The binder covered a stretch of β-strands and neighbouring loops on a fibronectin type III domain-containing protein from Escherichia coli. On this surface, an exposed tryptophan and leucine lay among arginines and acidic residues, offering both nonpolar packing and charge pairing. All structures here were computed, and every effect on binding was judged from a model's assessment of the interface, not from measurement.

The target sequence was: MNEVFLKYLTAPTITSGGNPPAFSLTPDGRLTAKNADISGNVNANSGTLNNVTINENCRVLGKLSANQIEGDLVKTVGKAFPRDSRAPERWPSGTITVRIYDDQPFDRQIVIPAVAFSGAKHEREHTDIYSSCRLIVRKNGAEIYNRTALDNTLIYSGVIDMPAGHGHMTLEFSVSAWLVNNWYPTASISDLLVVVMKKATAGISIS

The starting design, a helical minibinder of 69 residues, was: SRLARAMYRLTRAVVRFEDELPEIRRPRHAAILSRLIDRMVDALMAGDVREAERLKRRLRRLFRRWRGQ

In silico complex, binder last:
């Protein structure tokens, strides 16, 4: 007797009790609810979520803004070394100061990809002539690298630990060059790059 | 040129002193030698060959004194 009615239940609006109702479903398909417990899939084409917890496994196929991630996993900065303003490509000199403010509850690792600093070579018919160069690296004022090159290239790379709760470090990179003869010194140096990243060593070892 | 050869030789001496510095076991001695090496480089950067030669001799004497202590 009620088989057709049970198959096709239709109503203008379905609401919970109360004023205003905590649940409503309107004929145009608008669902309003204060709470929902859903044990299966939810598929939505669009929406806004506030105050949610994702306990595990979130895959974002579009963009995720890194500026909204608390506790940045990786930060980078790069800078060219200062040059003589009259000939900036020929004479790298001066000091770059890197100030790192990164107070995290986890260990970080500061990675400095190779900086190559070479004295320039002046080719001559019988004898090549070189400028000498020096690179000094200081961590919190203490020298951790101080080397001179003559007719060779200085290569500095570094891995520096920044433990959990230690939120401040200063690195200083000083370069200089000088004449081997009465030629003006020229030198070439790669840009400085500094990478601060979360230290994660589980499953990776060096021996 | 004579100047160029002196500058080259003095710079090689700096490189040798830097290679020897890890052999110095006392931190205070290593710090003194490191500062003197830096002064020798400053002299080379200024073209002051006489001062660089003076510092080279002082460094050689101190390395001999402090090596192995």
């Amino acid at each position: 007797m009620n088989e057709v009615f049970l198959k096709y239940l239709t109503a203008p609006t379905i609401t919970s009790g109360g004023n205003p109702p905590a649940f409503s479903l309107t004929p145009d398909g608008r669902l309003t609810a204060k709470n929902a417990d859903i044990s299966g899939n939810v598929n939505a084409n669009s929406g806004t979520l506030n105050n949610v917890t994702i306990n595990e496994n979130c895959r974002v196929l579009g963009k995720l803004s890194a500026n909204q991630i608390e506790g940045d996993l990786v930060k980078t900065v790069g800078k060219a070394f200062p040059r003589d303003s009259r000939a900036p490509e020929r004479w790298p000199s001066g000091t770059i100061t890197v100030r790192i403010y990164d107070d995290q509850p986890f260990d970080r690792q500061i990675v400095i990809p190779a900086v190559a600093f070479s004295g320039a070579k002046h080719e001559r018919e019988h004898t090549d002539i070189y400028s000498s160069c020096r690179l000094i690296v200081r961590k919190n004022g203490a020298e951790i690298y101080n080397r001179t090159a003559l007719d060779n290239t200085l290569i500095y790379s570094g891995v520096i630990d920044m433990p959990a709760g230690h939120g401040h470090m200063t690195l200083e990179f000083s370069v200089s060059a000088w004449l081997v003869n009465n030629w003006y010194p020229t030198a070439s140096i790669s840009d400085l790059l500094v990478v601060v990243m979360k230290k994660a060593t589980a499953g990776i070892s060096i021996s | 040129s004579r100047l160029a050869r002196a500058m080259y030789r003095l710079t090689r001496a700096v490189v040798r002193f830097e290679d020897e510095l890890p052999e110095i076991r006392r931190p205070r001695h290593a710090a003194i030698l490191s500062r003197l090496i830096d002064r020798m480089v400053d002299a080379l950067m200024a073209g002051d060959v006489r001062e660089a030669e003076r510092l080279k001799r002082r460094l050689r004497r101190l390395f001999r004194r402090w090596r192995g202590q």

The binder's first helix ran along target residues R147 to D151 and reached W178 and V180, while its second faced R134, E143, N146, S176 and W178. Residues numbered up to 69 below belong to the binder, and higher numbers to the target. Each candidate applied several swaps to the incumbent, the best design at that point.

## Candidate 1

The first swaps were Y8R, S34A, E53R and K56E. Y8 had rested on target L150 and hydrogen-bonded to D151, S34 had hydrogen-bonded to E143, and the other two had no stable contact. Predicted affinity decreased sharply, and the starting design remained the incumbent. The variant could not be placed reliably. Losing the serine hydroxyl may have mattered, but no swap was tested alone.

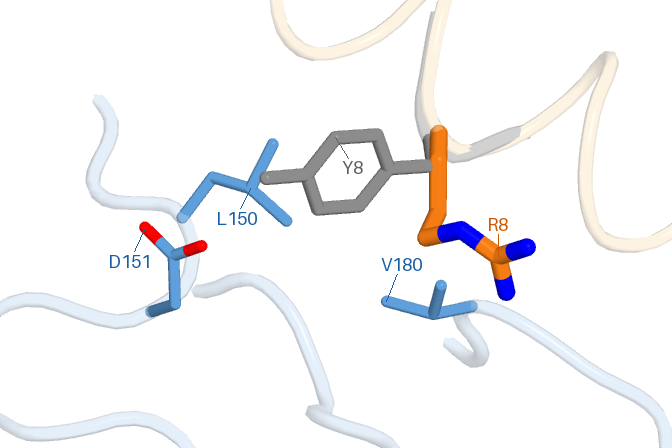
Y8R near target L150, D151 and V180, with the old side chain gray, the new one orange and target residues blue. These views use one predicted model apiece and draw its polar contacts as dashes; the text follows the consensus of the predictions, so the two can differ.

## Candidate 2

L3F, E18D, I37V and D38G came next. E18 had paired with target R134 and R147 and hydrogen-bonded to T148, while D38 engaged R134 and N146. L3 and I37 only grazed the target. This candidate came out far behind in the prediction, with no dependable binding mode. Shortening one acidic side chain and removing another probably disrupted the network around the arginines.

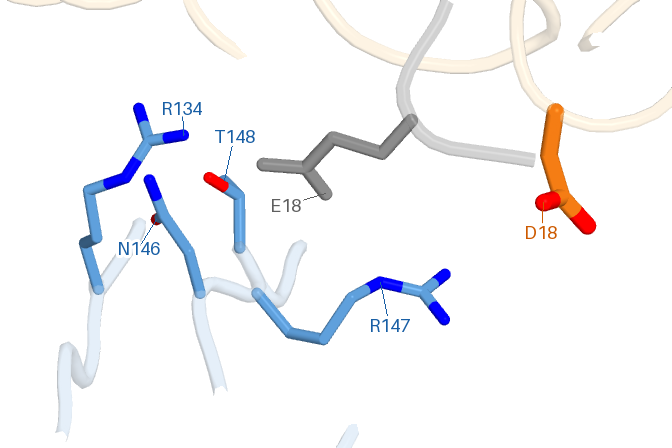
E18D beside target R134, N146, R147 and T148.

## Candidate 3

This candidate combined L3K, A4R, Y8R and S34K. L3 and A4 had brushed target V180, Y8 had contacted L150 and D151, and S34 had hydrogen-bonded to E143. Predicted affinity increased, and all four swaps passed into the new incumbent.

R8 still lay against L150 but now formed a salt bridge with D151, and K34 formed another with E143. R4 settled against V180 and N181, while K3 had no lasting partner. Target R134 gained a salt bridge from D42 and lost the one from E18. Placing positive charges opposite the target's acids plausibly helped, although the credit could not be divided.

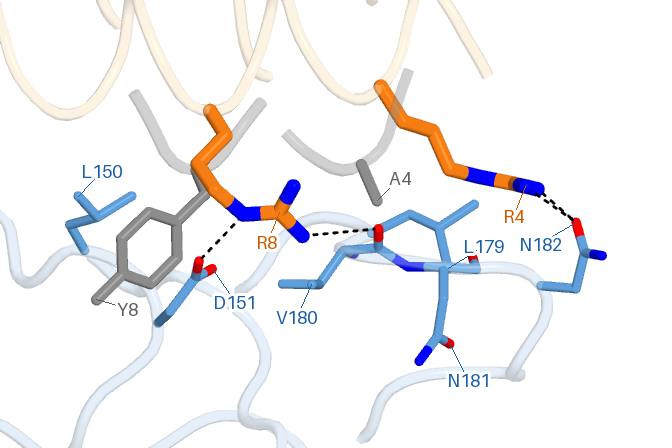
Y8R and A4R near target L150, D151, V180 and N181.

## Candidate 4

R8Q, V14T, K34R and D38E altered the residues contacting target D151, T148, E143 and N146, respectively. The result was a large decrease in predicted affinity, and the binder's position became uncertain. Glutamine could not retain the salt bridge at position 8, and a longer acid at 38 may have come too close to the negatively charged E143.

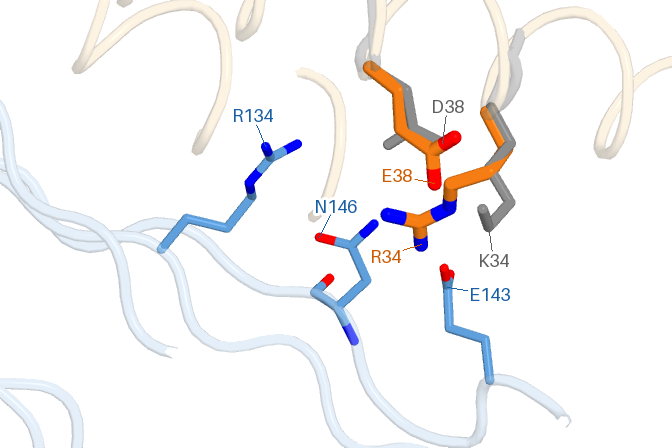
D38E and K34R with target R134, E143 and N146.

## Candidate 5

The swaps were T11V, R12Y, K34Y and D42F. T11 and R12 had leaned on target L150, with T11 also touching and hydrogen-bonding to W178. K34 and D42 had paired with E143 and R134. The prediction put this candidate well behind the incumbent and offered no trustworthy arrangement. Removing a hydroxyl and two paired charges likely cost more than added nonpolar surface could repay.

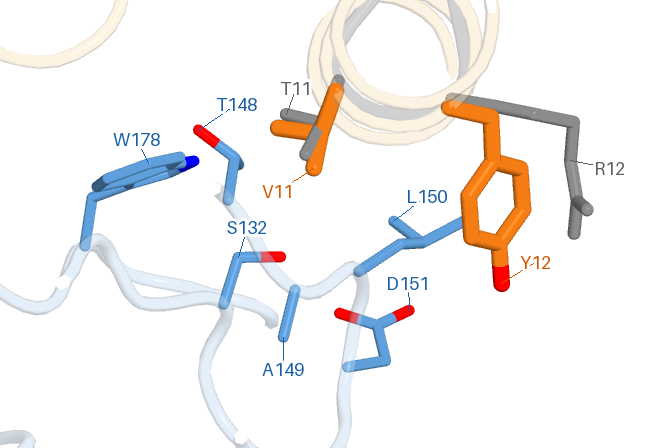
T11V and R12Y near target T148, L150, D151 and W178.

## Candidate 6

T11S, P22A, K34S and M45S were tried together. T11 had contacted target L150 and W178, K34 had paired with E143, and M45 had covered S176 and W178. P22 had no regular partner. Predicted affinity fell steeply, and no clear docking emerged. The small serines presumably left W178 less covered, besides giving up the charge facing E143.

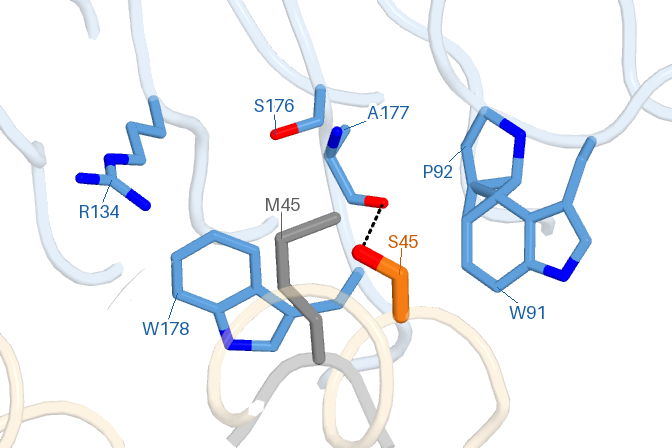
M45S among target W91, R134, S176 and W178.

## Candidate 7

Here T11S and P22A were joined by M45D and R67A. Of the original residues, only T11 and M45 had consistently touched the target, both at W178. The candidate finished far behind in the prediction, its placement unresolved. Aspartate is costly to shield from water and may have been a poor neighbour for the tryptophan ring.

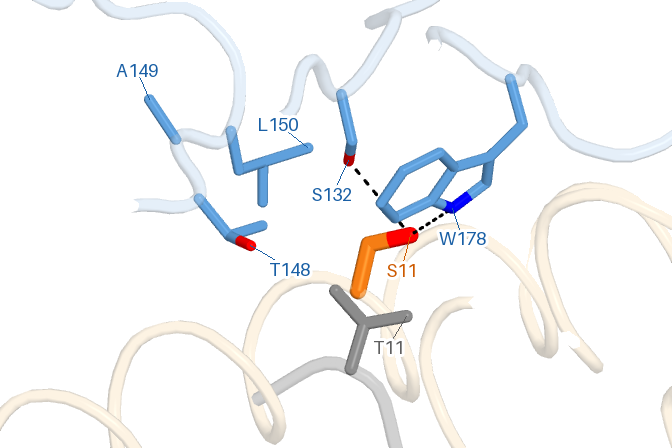
T11S beside target T148, L150 and W178.

## Candidate 8

V14S, E18N, V41Q and D42Y spanned two helices. V14 and E18 had met target T148, with E18 also bridging to R147. V41 had packed against R134 and W178, and D42 had paired with R134. Predicted affinity decreased greatly, leaving no reliable contacts to inspect. A likely burden was the loss of two acids facing arginines, alongside two valines turned polar.

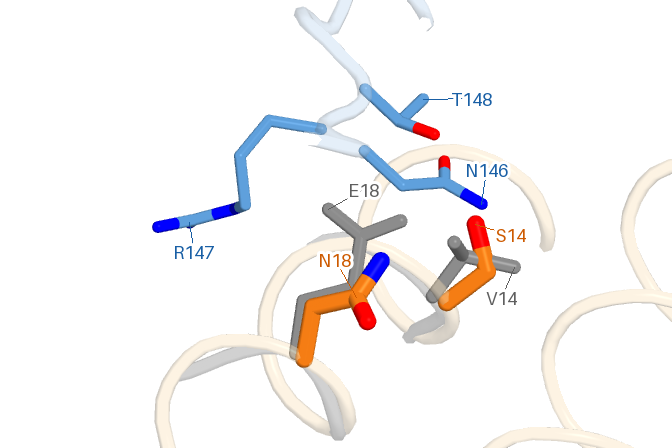
E18N and V14S along target N146, R147 and T148.

## Candidate 9

R8K, V15R, V41F and L44I followed. R8 had engaged target L150 and D151, V15 had touched T148, V41 had sat against R134 and W178, and L44 had skimmed W178. This combination came out a long way behind in the prediction and found no definite seat. Arginine and phenylalanine may have been too bulky for spaces that had held valines.

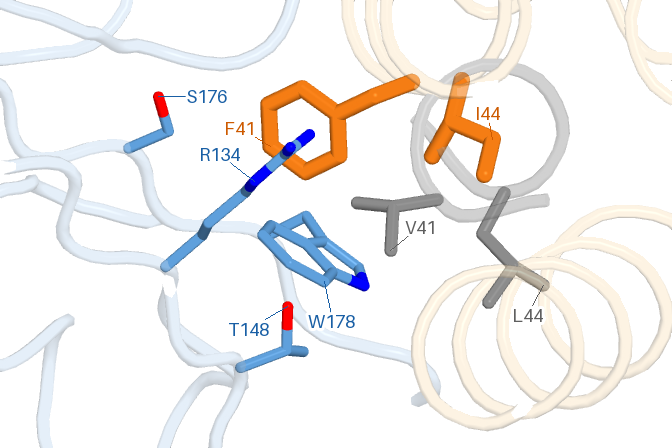
V41F and L44I near target R134, S176 and W178.

## Candidate 10

The next set was R4L, K34G, V41I and M45D. R4 had lain against target V180 and N181, K34 had paired with E143, and V41 and M45 had shared W178. A large drop in predicted affinity followed, with the complex poorly defined. Glycine removed a salt bridge and may have loosened the helix, while aspartate put charge at a packing position.

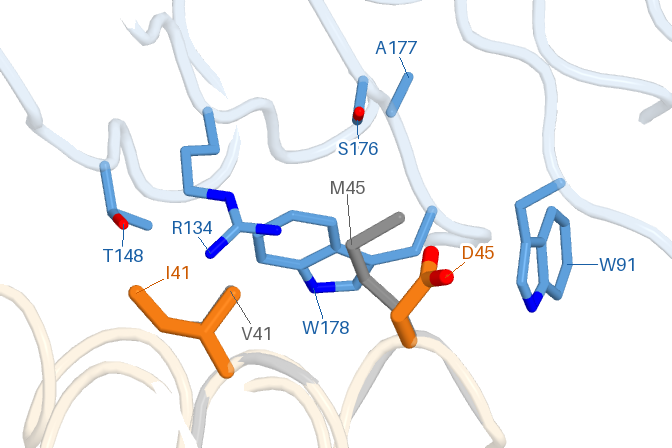
M45D and V41I with target W91, R134, S176 and W178.

## Candidate 11

R4V, E18D, K34A and M45T each shortened a side chain. The originals had reached target V180 and N181, R147 and T148, E143, and S176 and W178, respectively. In the prediction, the candidate fell far behind and lacked a convincing orientation. Aspartate kept the charge at position 18 but perhaps could not span the distance to both R147 and the T148 backbone.

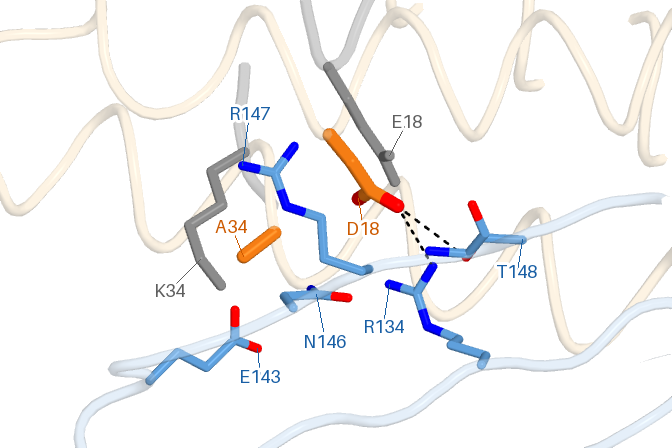
E18D and K34A near target E143, R147 and T148.

## Candidate 12

R4W, R8Y, E18Y and D19Y placed aromatic rings along the first helix. R4 had touched target V180 and N181, R8 had paired with D151, and both acids had paired with R147. Predicted affinity decreased heavily, and the model settled on no firm pose. Neutral rings probably could not replace the charge pairing along this helix.

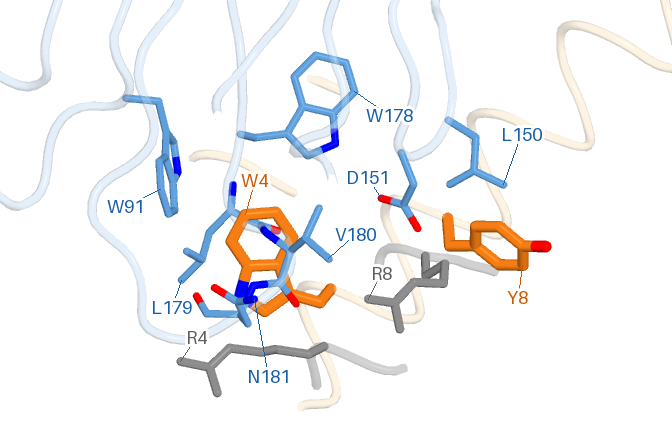
R8Y and R4W beside target L150, D151, V180 and N181.

## Candidate 13

This candidate carried V14A, R16D, M45P and K56N. V14 had rested on target T148 and M45 on S176 and W178, whereas R16 and K56 had no persistent contacts. It came out ahead in the prediction and became the incumbent, with all four swaps retained.

P45 packed against W178, and its backbone hydrogen-bonded to that of target W91. A14, D16 and N56 made no stable contact, and V41 lost its packing against W178. The compact, rigid proline may have suited the approach to the two tryptophans, but the contacts alone did not explain the gain or single out a swap.

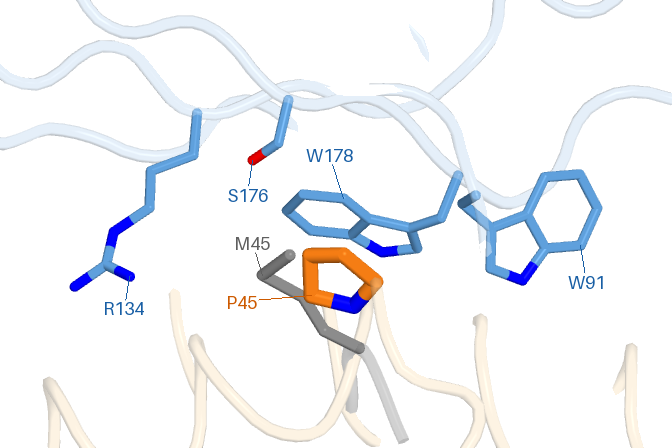
M45P among target W91, R134, S176 and W178.

## Candidate 14

R8Q, T11V, E18Y and D19E all lay in the first helix. R8 had paired with target D151, T11 had contacted L150 and W178, and E18 and D19 had bridged to R147. Predicted affinity dropped substantially, and the binding geometry was left in doubt. The loss of the E18 carboxylate, the R8 charge and the T11 hydroxyl could each have contributed.

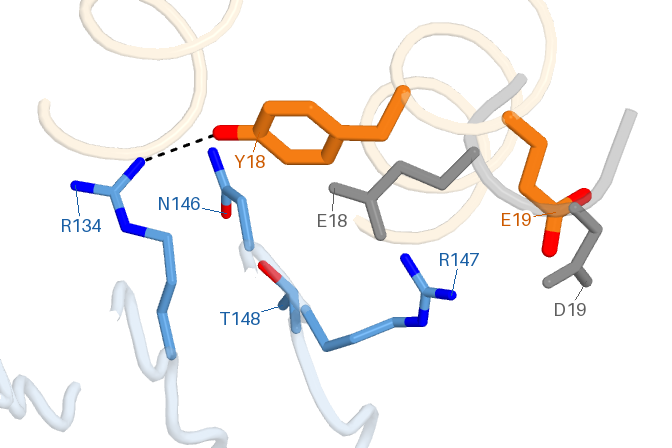
E18Y and D19E near target R134, R147 and T148.

## Candidate 15

The swaps were R4E, T11S, P45M and L55I. In this incumbent, R4 only grazed target L179, N181 and N182, T11 contacted L150 and W178, P45 met W91 and W178, and L55 had no steady partner. The candidate came out far behind in the prediction.

S11 kept the hydrogen bond to W178 but no longer packed against it or L150, and E4 brushed V180 and N181. M45 covered S176 and W178 and still made a backbone hydrogen bond to W91, while V41 regained W178. Losing the threonine methyl group may have outweighed this added packing, though the other swaps could have shared the blame.

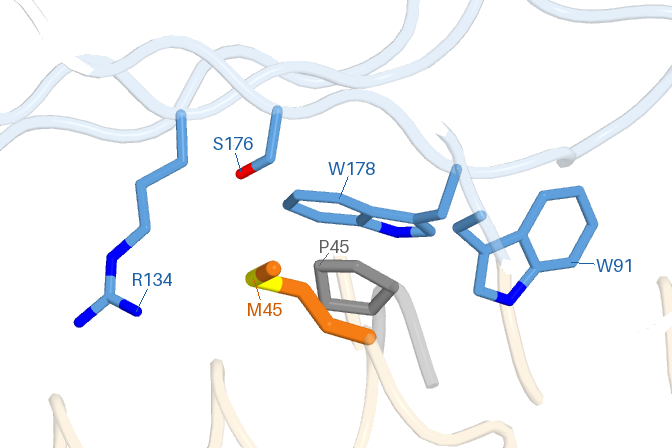
P45M with target W91, R134, S176 and W178.

## Candidate 16

M7L, R12K, E18K and K34R were introduced together. M7 had lain on target W178 and L179, R12 on L150, and E18 on R147 and T148, while K34 paired with E143. Predicted affinity decreased steeply, with no credible placement. Three swaps were conservative, so suspicion fell mainly on the charge reversal at 18, which would set lysine against R147.

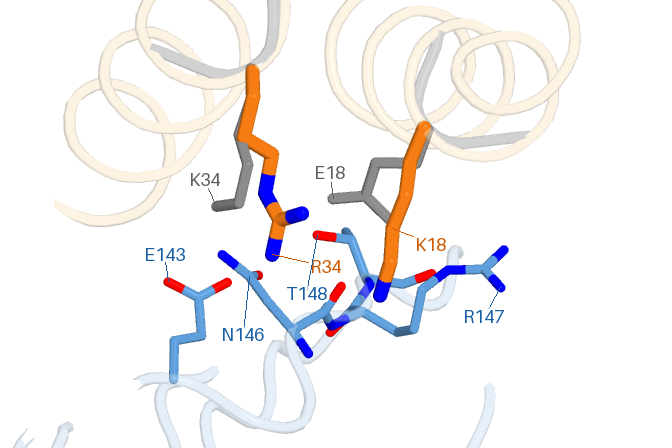
E18K and K34R beside target E143, R147 and T148.

## Candidate 17

M7L, T11S, E23K and P45M changed three residues bordering target W178, along with E23, which had no consistent contact. The prediction placed the candidate well behind. S11 retained only its hydrogen bond, L7 made no lasting contact, and L44 stopped packing against W178. M45 touched S176 and W178 and kept a backbone hydrogen bond to W91. Thinner packing around W178 was a plausible cause.

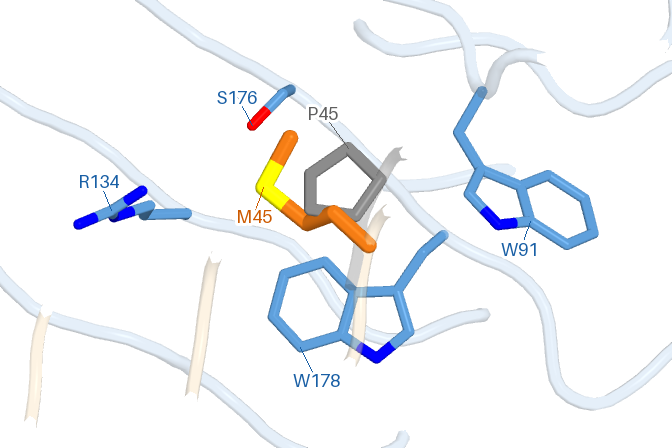
P45M near target W91, R134, S176 and W178.

## Candidate 18

This candidate comprised R4E, D19F, D38S and L44F. R4 had skimmed the target loop around N181, D19 had paired with R147, D38 had engaged R134 and N146, and L44 had rested on W178. Predicted affinity decreased by a wide margin, and the incumbent stood. No secure pose was obtained, but withdrawing an acid from each target arginine probably contributed.

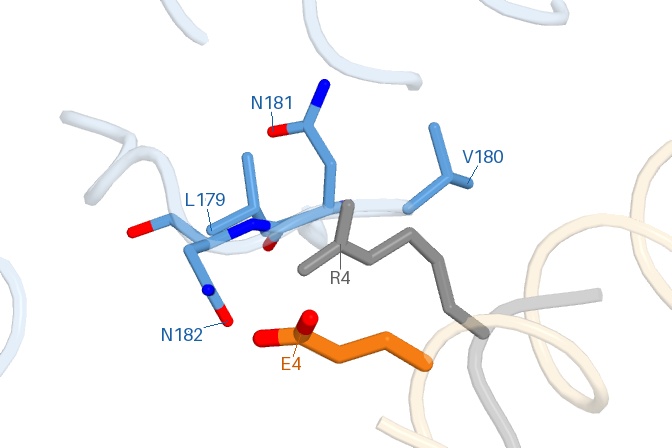
R4E beside target L179, V180, N181 and N182.

## What the predictions favored

The best design was candidate 13, which came out far ahead of the start in the prediction and had a confidently modelled interface. It carried L3K, A4R, Y8R, V14A, R16D, S34K, M45P and K56N.

Its sequence was: SRKRRAMRRLTRAAVDFEDELPEIRRPRHAAILKRLIDRMVDALPAGDVREAERLNRRLRRLFRRWRGQ

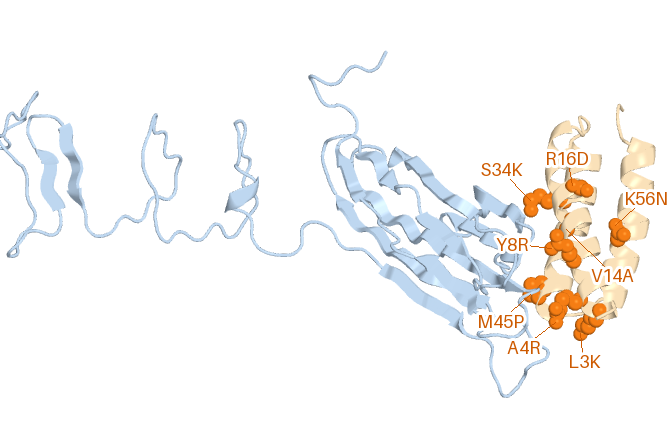
The final complex, with the target pale blue, the binder pale orange and side chains that differ from the start as orange spheres.

The predictions favored a binder that answered the target's charges with opposite ones. Binder E18 and D19 faced target R147, D38 and D42 faced R134, K34 faced E143, and R8 faced D151. E18 also hydrogen-bonded to T148, and every candidate that replaced it came out far behind, even with aspartate.

They also favored close packing around target W178 and L150. Binder M7, T11, L44 and P45 enclosed the tryptophan, with threonine supplying both a hydrogen bond and packing that serine lacked. T11 and R12 covered L150, while compact valines at 15 and 41 fitted against T148 and R134, respectively.

Because swaps always came in groups, these preferences remained inferences. On that basis, the predictions argued against neutralizing or reversing paired charges, enlarging those two valines, trimming T11, or placing a small polar or acidic side chain at position 45.